Designing a nanobody against a staphylococcal TIGR01741 family protein

The target is a TIGR01741 family protein from Staphylococcus.

Target sequence: MTFEEKLSQMYNKIASEISGMIPVEWEQVFTIAYVTDQAGEVIFNYTKPGSDELNYYSDIPKDCNVSKDIFKNSWYKVYRMFEELRETFKEEELEPWTSCEFDFTRDGKLNVSFDYIDWVNSEFG

Starting nanobody, numbered sequentially along the chain: EVQLVESGGGLVQAGGSLRLSCVASGIDIENYIMAWYRQPPGNERDWVATIIGSNTHYADSVKGRFTVSRDNAKNTLYLQMNSLEPEDTATYYCWDFVNKIWGQGTLVTVSS

Computed backbone of the complex, before any changes:
């Protein structure tokens, strides 16, 4: 399996899991993941069809009557997927990114971009 | 290599039904985000429907009439089209969302 094929599988799984955490119709999803070797953060916000208003992922349990425990478990699963994505970069001897912007729309547009801290310009091995 | 092959298009009278198929190879469709687009004669490709995980999404023009689904054992994406209208006449394409790959298309003609 090539690096690109592995990325494609991982991108599909991430988008599918995030979509499953949003129990209402959405148009756009904006995701950012920050990943370190020990901890990280995943934030995603969405718009509803016909609106540019952002709906925050942290409000889903309250606004949509979703179990906080179920939501946390799904969140952790998404976080692990981003960790695995970062590990794939390390396995390919690529610089591990520090944040990943992962935006997608219901009509089939996906934008994935990676950011690196200043140590990106430092010596790699 | 990822390949998508659509089939099931044809000539149908208004009010009729048709089921399109998109057979995928080189991917496991169960874990993939897939969509249907259509290109009416002389127009741009328009989004029709998306399946992502267990969720489905539809363009307003087809909601309630069209249903997207998949058969993971056959690695096949389906579009069930009911209550067809002449405005549904188009070449229908399946779309691999992540790899950005189109099928070759299947023509649907709806006569009045």
């Amino acid at each position: 399996m090539t690096f690109e094929e592995k990325l494609s599988q991982m991108y599909n799984k991430i988008a599918s899991e995030i979509s499953g955490m949003i129990p209402v119709e959405w148009e756009q999803v904006f995701t950012i993941a920050y990943v370190t070797d020990q901890a990280g953060e995943v934030i995603f916000n969405y718009t509803k069809p016909g609106s540019d208003e952002l709906n925050y992922y942290s409000d889903i349990p309250k606004d949509c009557n979703v179990s906080k425990d179920i939501f946390k478990n799904s969140w952790y699963k998404v976080y692990r997927m981003f960790e695995e994505l970062r590990e794939t970069f390390k396995e390919e001897e690529l610089e591990p990114w520090t944040s990943c912007e992962f935006d997608f729309t219901r009509d089939g547009k996906l934008n994935v971009s990676f950011d690196y801290i200043d140590w990106v310009n430092s010596e790699f091995g | 290599e990822v390949q998508l092959v659509e089939s099931g298009g044809g000539l149908v009278q208004a009010g009729g039904s048709l089921r399109l198929s998109c057979v995928a190879s080189g991917i496991d469709i169960e874990n993939y985000i897939m969509a249907w687009y259509r290109q009416p004669p002389g127009n741009e490709r328009d989004w029709v429907a998306t399946i992502i995980g267990s969720n489905t999404h539809y363009a307003d023009s087809v909601k309630g009439r069209f249903t997207v689904s998949r058969d993971n054992a056959k690695n096949t994406l389906y579009l069930q089209m009911n209550s067809l209208e002449p405005e549904d006449t188009a070449t229908y394409y399946c779309w691999d969302f992540v790899n950005k790959i189109w099928g070759q298309g299947t023509l649907v003609t709806v006569s009045s």

Every structure and binding effect described here is a computational prediction, not a measurement.

The first candidate makes the substitution V98->L in the binder's CDR3, where valine nestles against the target's helix residues S8, Y11 and N12 and its strand residue L110. Following V98->L, the complex is predicted to be far less stable. The model cannot place this candidate on the target with confidence, so there are no new contacts to read. One possibility is that leucine is too long for the space between helix and strand. The starting design remains the running best.

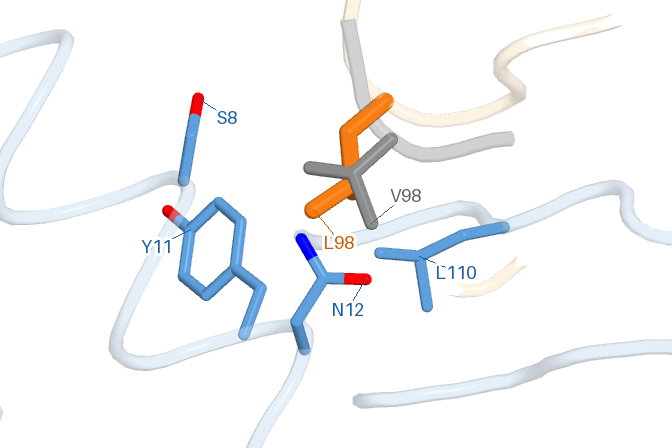
V98->L beside target residues S8, Y11, N12 and L110, with the old side chain in gray, the new one in orange and the target's residues in blue. In every panel, a dashed line is a polar contact in that particular model; the text counts only contacts that most of the models share.

Next comes N55->Q in CDR2. The asparagine hydrogen-bonds to the target's S19, including its backbone. As a result of N55->Q, predicted affinity increases. Glutamine keeps the backbone bond, rests against S19, and adds hydrogen bonds to the target's W26 and the backbone of I22. Its extra methylene probably carries the same amide group far enough to reach the loop beyond the helix. Q55 joins the running best.

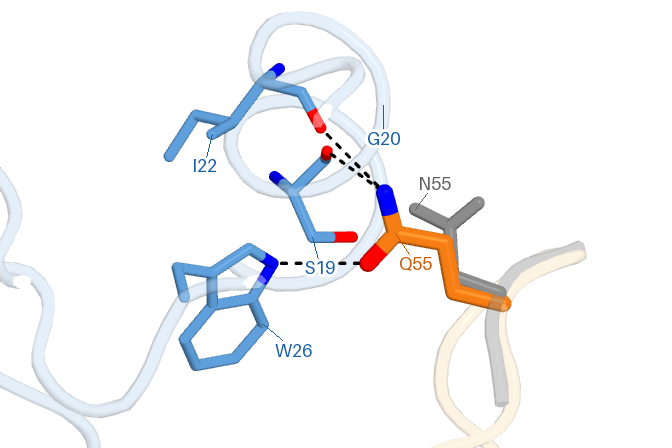
N55->Q with target residues S19, G20, I22 and W26.

In CDR1, N31->Q lengthens an asparagine that only grazes the target's N12. This substitution is likely neutral for binding, relative to the running best. Glutamine brushes the target's N12 and K13, and the binder's neighboring Y32 gains a hydrogen bond to S8. Extra reach seems to count for little when the side chain stays at the margin of the interface, and N31 is kept.

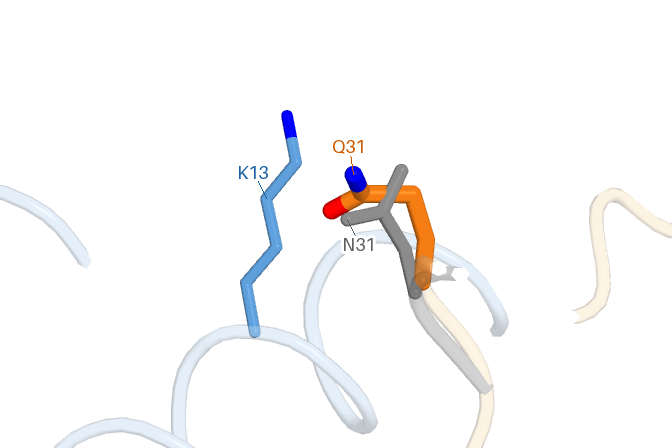
N31->Q with target residue K13.

V98->N puts a polar amide in place of the valine that sits against the target's S8, Y11, N12 and L110. Following this substitution, the modelled complex is much less stable. Asparagine hydrogen-bonds to S8, its backbone and N12, and still leans on S8, but it loses Y11 and L110. The new bonds probably cannot pay for stripping water from an amide and giving up nonpolar contact. Valine stays.

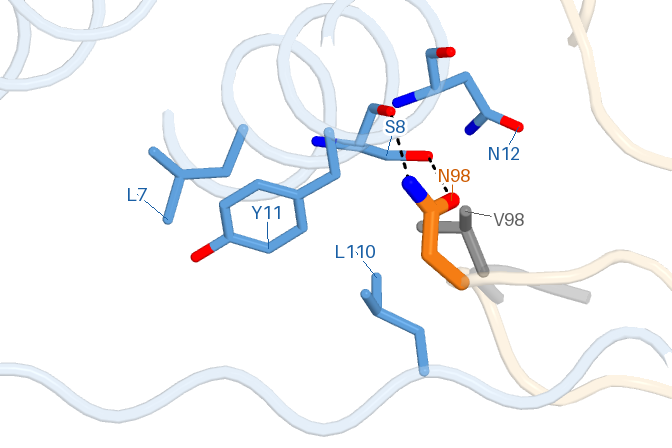
V98->N with target residues L7, S8, Y11, N12 and L110.

Y32->T trims a CDR1 tyrosine that lies against Q9 and N12 on the target's helix. As a result, affinity is predicted to increase. Threonine makes only a glancing contact with N12, so the contacts do not explain the gain. The tyrosine may have fitted awkwardly, with a cost that outweighed the surface it covered. The running best now carries T32 and Q55.

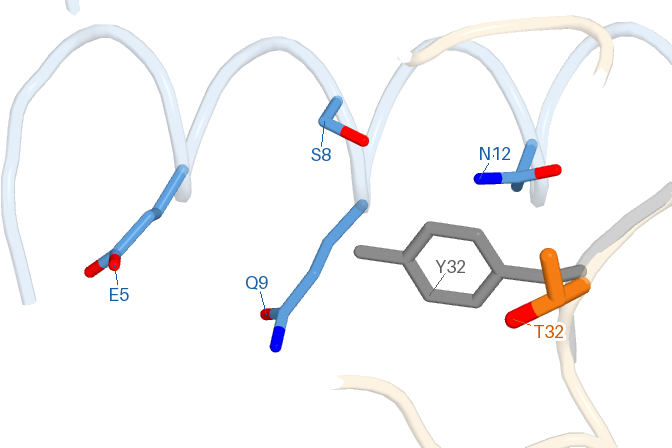
Y32->T with target residues E5, S8, Q9 and N12.

With V98->A, the valine touching the target's S8, Y11, N12 and L110 shrinks to a methyl group. Relative to the running best, this is predicted to be detrimental to binding, though less so than leucine or asparagine was. Alanine reaches only S8. It presumably fits without strain but leaves empty the space that valine filled, and the substitution is dropped.

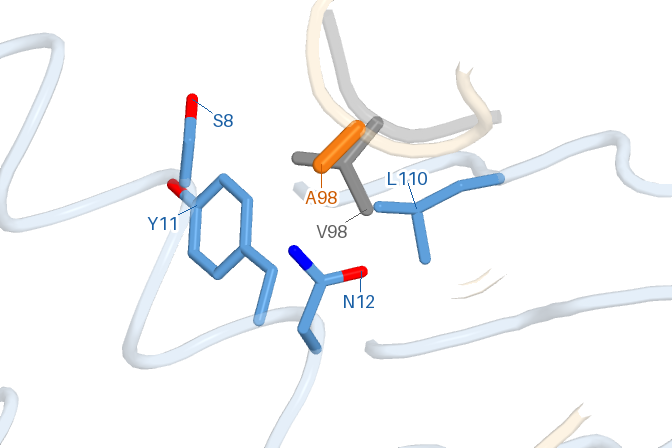
V98->A with target residues S8, Y11, N12 and L110.

One position earlier in CDR3, F97->V replaces a phenylalanine that, in the current model, rests only on the target's G108. Following F97->V, the predicted complex is about equally stable. Valine touches G108 and K109, and the backbone of the binder's Y58 gains a hydrogen bond to the target's R106. A compact nonpolar group seems able to stand in for the ring in this design, but with no clear gain, F97 remains.

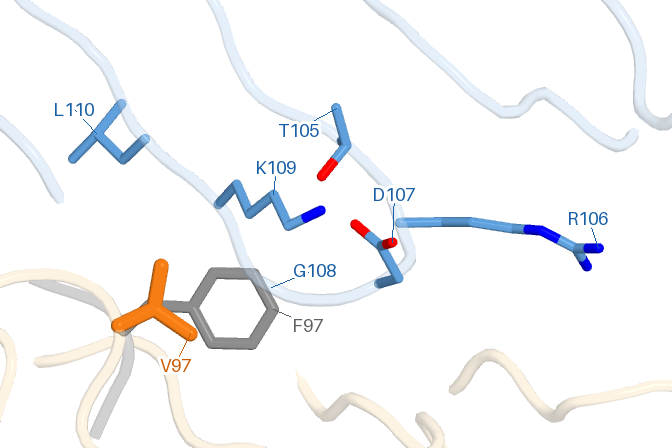
F97->V with the target stretch from T105 to L110.

V98->I adds one carbon to the valine lodged among the target's S8, Y11, N12 and L110. As a result of V98->I, computed affinity decreases sharply. Isoleucine keeps the three helix contacts but loses L110. Since it shares valine's branching and nonpolar character, size is the likely problem. Taken together, the substitutions here suggest a snug site where larger, smaller and polar side chains all fit less well. V98 is retained.

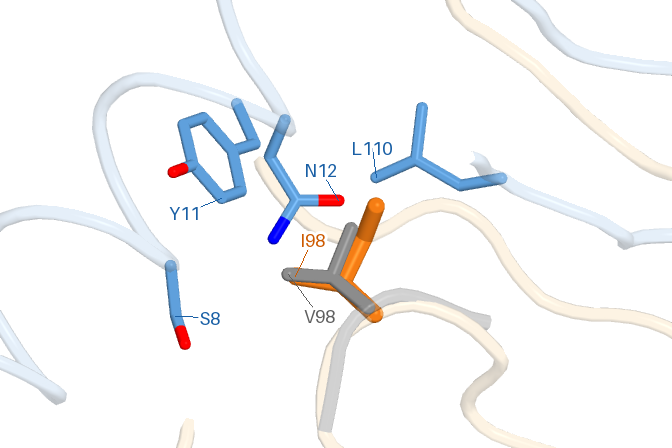
V98->I with target residues S8, Y11, N12 and L110.

The next candidate carries I52->H in CDR2, where isoleucine lies across the target's A15, S16, S19 and W26. The substitution is likely to be highly detrimental to binding, relative to the running best. No reliable bound arrangement emerges. A flat, polar imidazole is plausibly a poor match for a hollow lined partly by alanine and tryptophan, so I52 stays.

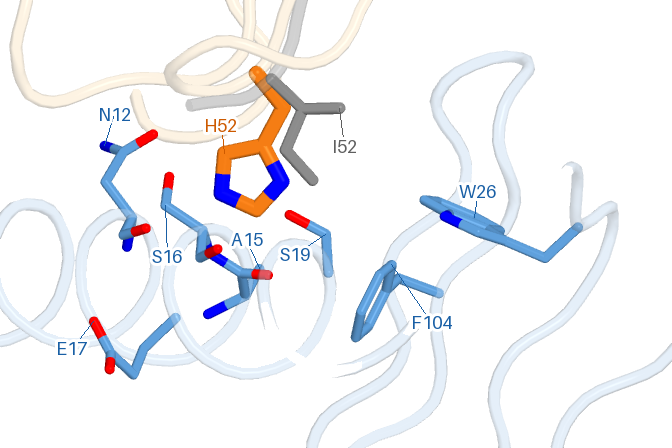
I52->H, with the variant overlaid on the earlier design's pose, near target residues A15, S16, S19, W26 and F104.

F97->H swaps the phenyl ring resting on the target's G108 for a smaller ring with two nitrogens. Following F97->H, the complex is expected to be far less stable. Its position on the target is too uncertain to interpret. Because valine was tolerated, the trouble is more plausibly histidine's polarity than its smaller size. The running best keeps F97.

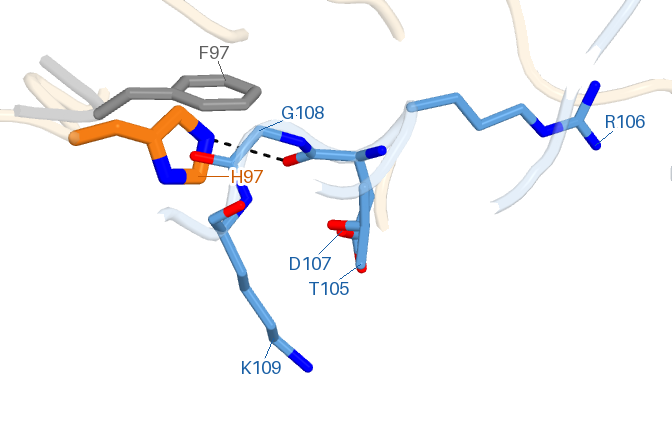
F97->H with the target stretch from T105 to K109.

N31->S shortens the CDR1 asparagine that skims the target's N12. With this substitution, predicted affinity holds about level. Serine makes the same faint contact. Longer and shorter polar side chains have now given similar results, which suggests that this one mostly faces solvent. N31 is left in place.

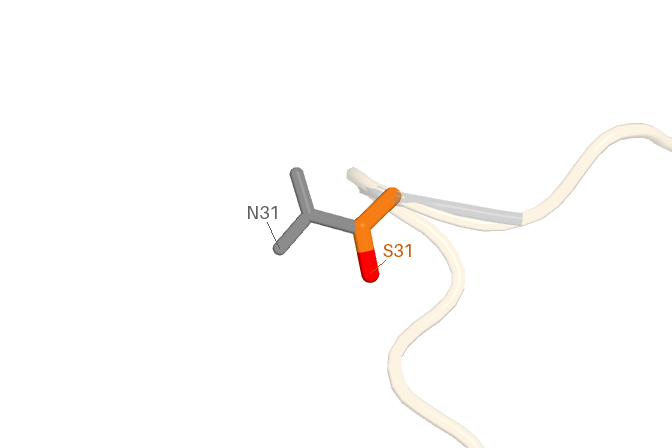
N31->S, with no target residue close enough to be drawn.

G53->L adds a side chain to a CDR2 glycine that only just meets the target's S16. Relative to the running best, G53->L is predicted to be strongly detrimental to binding. Leucine does settle against S16, but the binder's adjacent I52 loses its contact with A15. The added bulk may lift the loop off the helix, or the loop may need a backbone shape that glycine adopts most easily. Glycine stays.

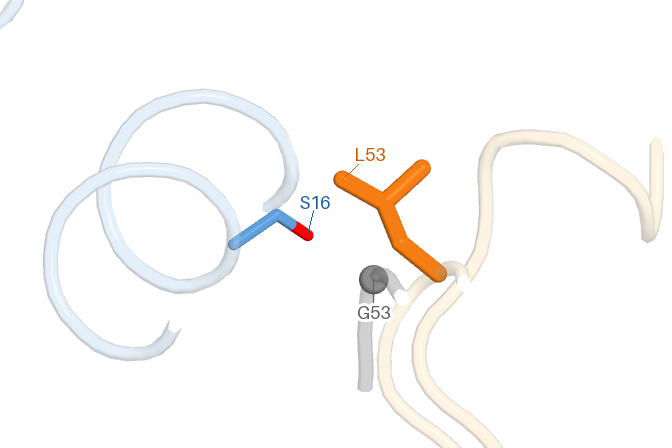
G53->L with target residue S16.

Further along CDR2, Y58->W enlarges a tyrosine that has only a slight contact with the target's R106. Following Y58->W, the modelled complex is about as stable as before. Tryptophan is just as loosely associated with R106. A larger ring probably has nothing within reach to cover, and it is not carried forward.

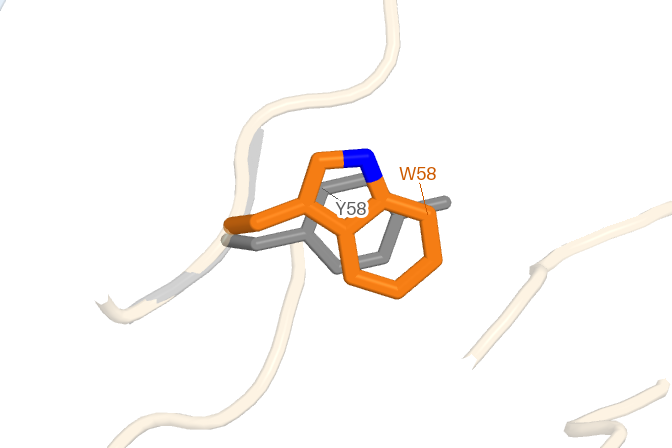
Y58->W, with no target residue near enough to be shown.

T32->W changes the CDR1 threonine that brushes the target's N12. As a result of T32->W, predicted affinity increases. Tryptophan spreads over the target's S8, Q9 and N12, and the backbone of the binder's N31 gains a hydrogen bond to N12. The broad indole seems to suit this face of the helix and may also settle the loop. Size alone cannot be the reason, since threonine was favored over tyrosine, so the particular fit of the ring probably matters. The running best now has W32 and Q55.

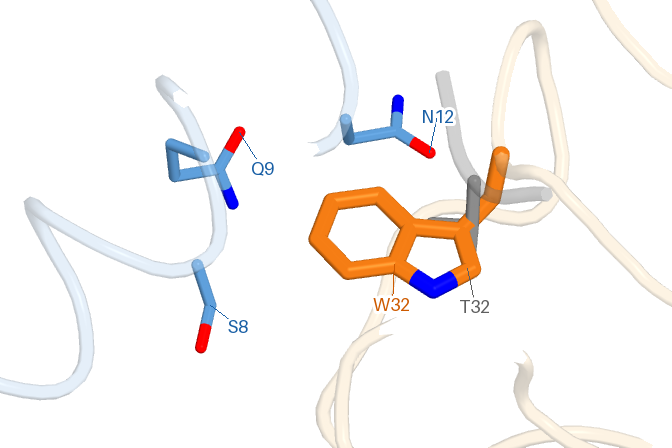
T32->W with target residues S8, Q9 and N12.

In this updated model, the binder's F97 lies against the target's F104, G108, K109 and L110, and F97->Q replaces it with a flexible amide. The substitution is likely very detrimental to binding, relative to the running best. Glutamine keeps G108, K109 and L110 and hydrogen-bonds to the L110 backbone, but it loses F104.

Other contacts shift too. The binder's I33 and T50 pick up the target's G108, and the Y58 backbone bonds to R106. Meanwhile the binder's N31 loses its bond to N12, I33 no longer lies against N12, and I52 leaves S16. The binder appears to slide from the helix toward the strands. As with histidine, a polar group seems ill suited to this spot, and F97 is kept.

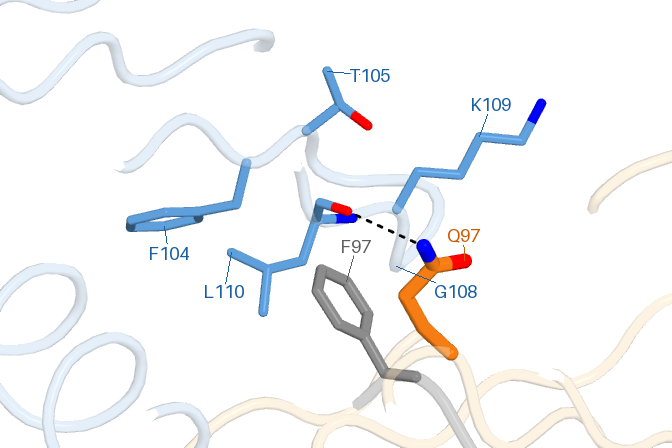
F97->Q with target residues F104, T105, G108, K109 and L110.

Y58->L removes the aromatic ring from the CDR2 position that grazes the target's R106. Following Y58->L, the predicted stability of the complex is about unchanged. Leucine also just skims R106, and the binder's Q55 no longer rests against S19, at no evident cost. Together with the tryptophan result, this suggests that the side chain at 58 contributes little. Y58 stays.

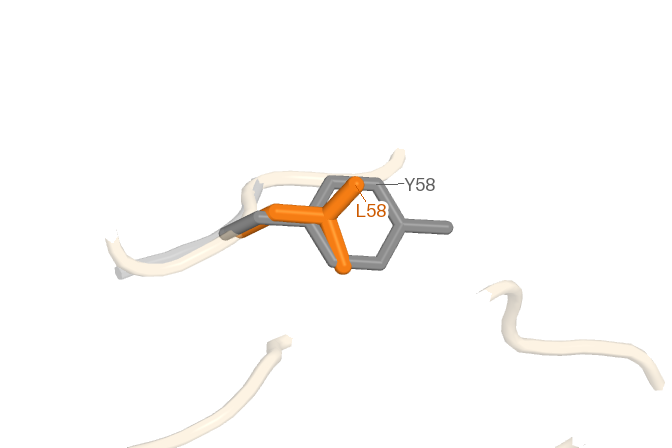
Y58->L, with no target residue close enough to appear.

I33->S alters a CDR1 isoleucine that holds the target's N12 in two ways, through a backbone hydrogen bond and through side-chain contact. As a result, computed affinity decreases. Serine keeps the backbone bond and trades the nonpolar contact for another hydrogen bond to N12. Elsewhere, the binder's I52 loses the target's S16, and F97 loses F104. Isoleucine's bulk may brace these neighbors in a way that a hydroxyl cannot, and I33 is retained.

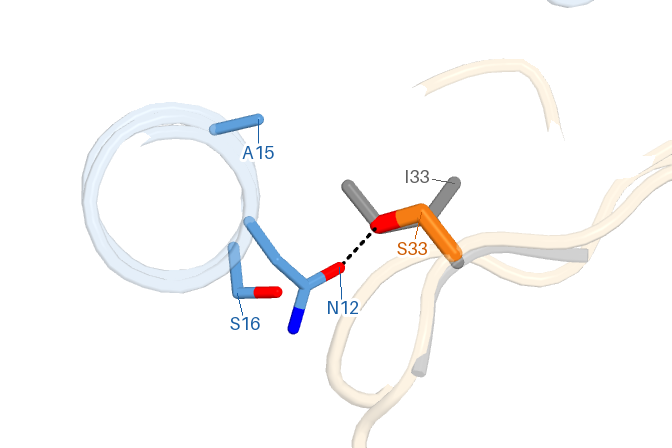
I33->S with target residues N12, A15 and S16.

F97->L puts an aliphatic side chain in place of the ring that meets the target's F104, G108, K109 and L110. Relative to the running best, it is predicted to be detrimental to binding, though less so than the polar replacements. Leucine keeps every partner except F104, and the binder's K100 loses a hydrogen bond to the L110 backbone. Valine was tolerated in an earlier design, where the ring did not reach F104, so the ring may matter most when that contact is available. F97 stays.

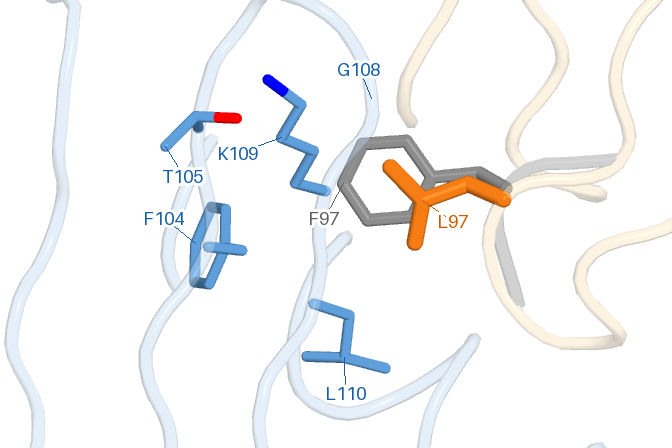
F97->L with target residues F104, T105, G108, K109 and L110.

The best design overall differs from the start by N55->Q and Y32->W, the latter reached by way of threonine. It is predicted to bind far better than the starting nanobody, and its interface is modelled with confidence.

Final sequence: EVQLVESGGGLVQAGGSLRLSCVASGIDIENWIMAWYRQPPGNERDWVATIIGSQTHYADSVKGRFTVSRDNAKNTLYLQMNSLEPEDTATYYCWDFVNKIWGQGTLVTVSS

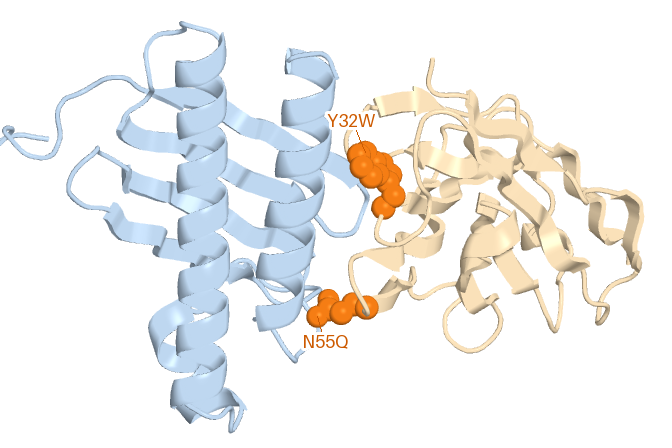
The whole final complex, with the target in pale blue, the binder in pale orange, and the side chains that differ from the start, W32 and Q55, as orange spheres.

The predictions favor a binder that covers both the target's helix from S8 to S19 and its strands and loop from F104 to L110. Along the helix, they favor tryptophan at binder position 32 over S8, Q9 and N12, isoleucine at 33 against N12, and valine at 98 beside Y11. In CDR2, they favor isoleucine at 52 between A15 and W26, glycine at 53, and glutamine at 55, whose amide reaches W26 and the backbone of S19 and I22. On the strands, position 97 should be nonpolar, with phenylalanine the best-supported choice.

The binder's Y37, W47, T50, H57, W95 and K100 also engage the R106 to L110 stretch, N99 bonds to the target's S8, and K63 forms a salt bridge with E25 while sitting near the like-charged R106. These positions were never varied, so their individual importance is unknown. The side chains at 31 and 58 seem to matter little.

The predictions argue against polar replacements at 33, 52, 97 and 98, against bulk at 53, and against making 98 either larger or smaller. Against this target, a new hydrogen bond is favored where it extends an already polar contact, and disfavored where it costs a well-fitted nonpolar one.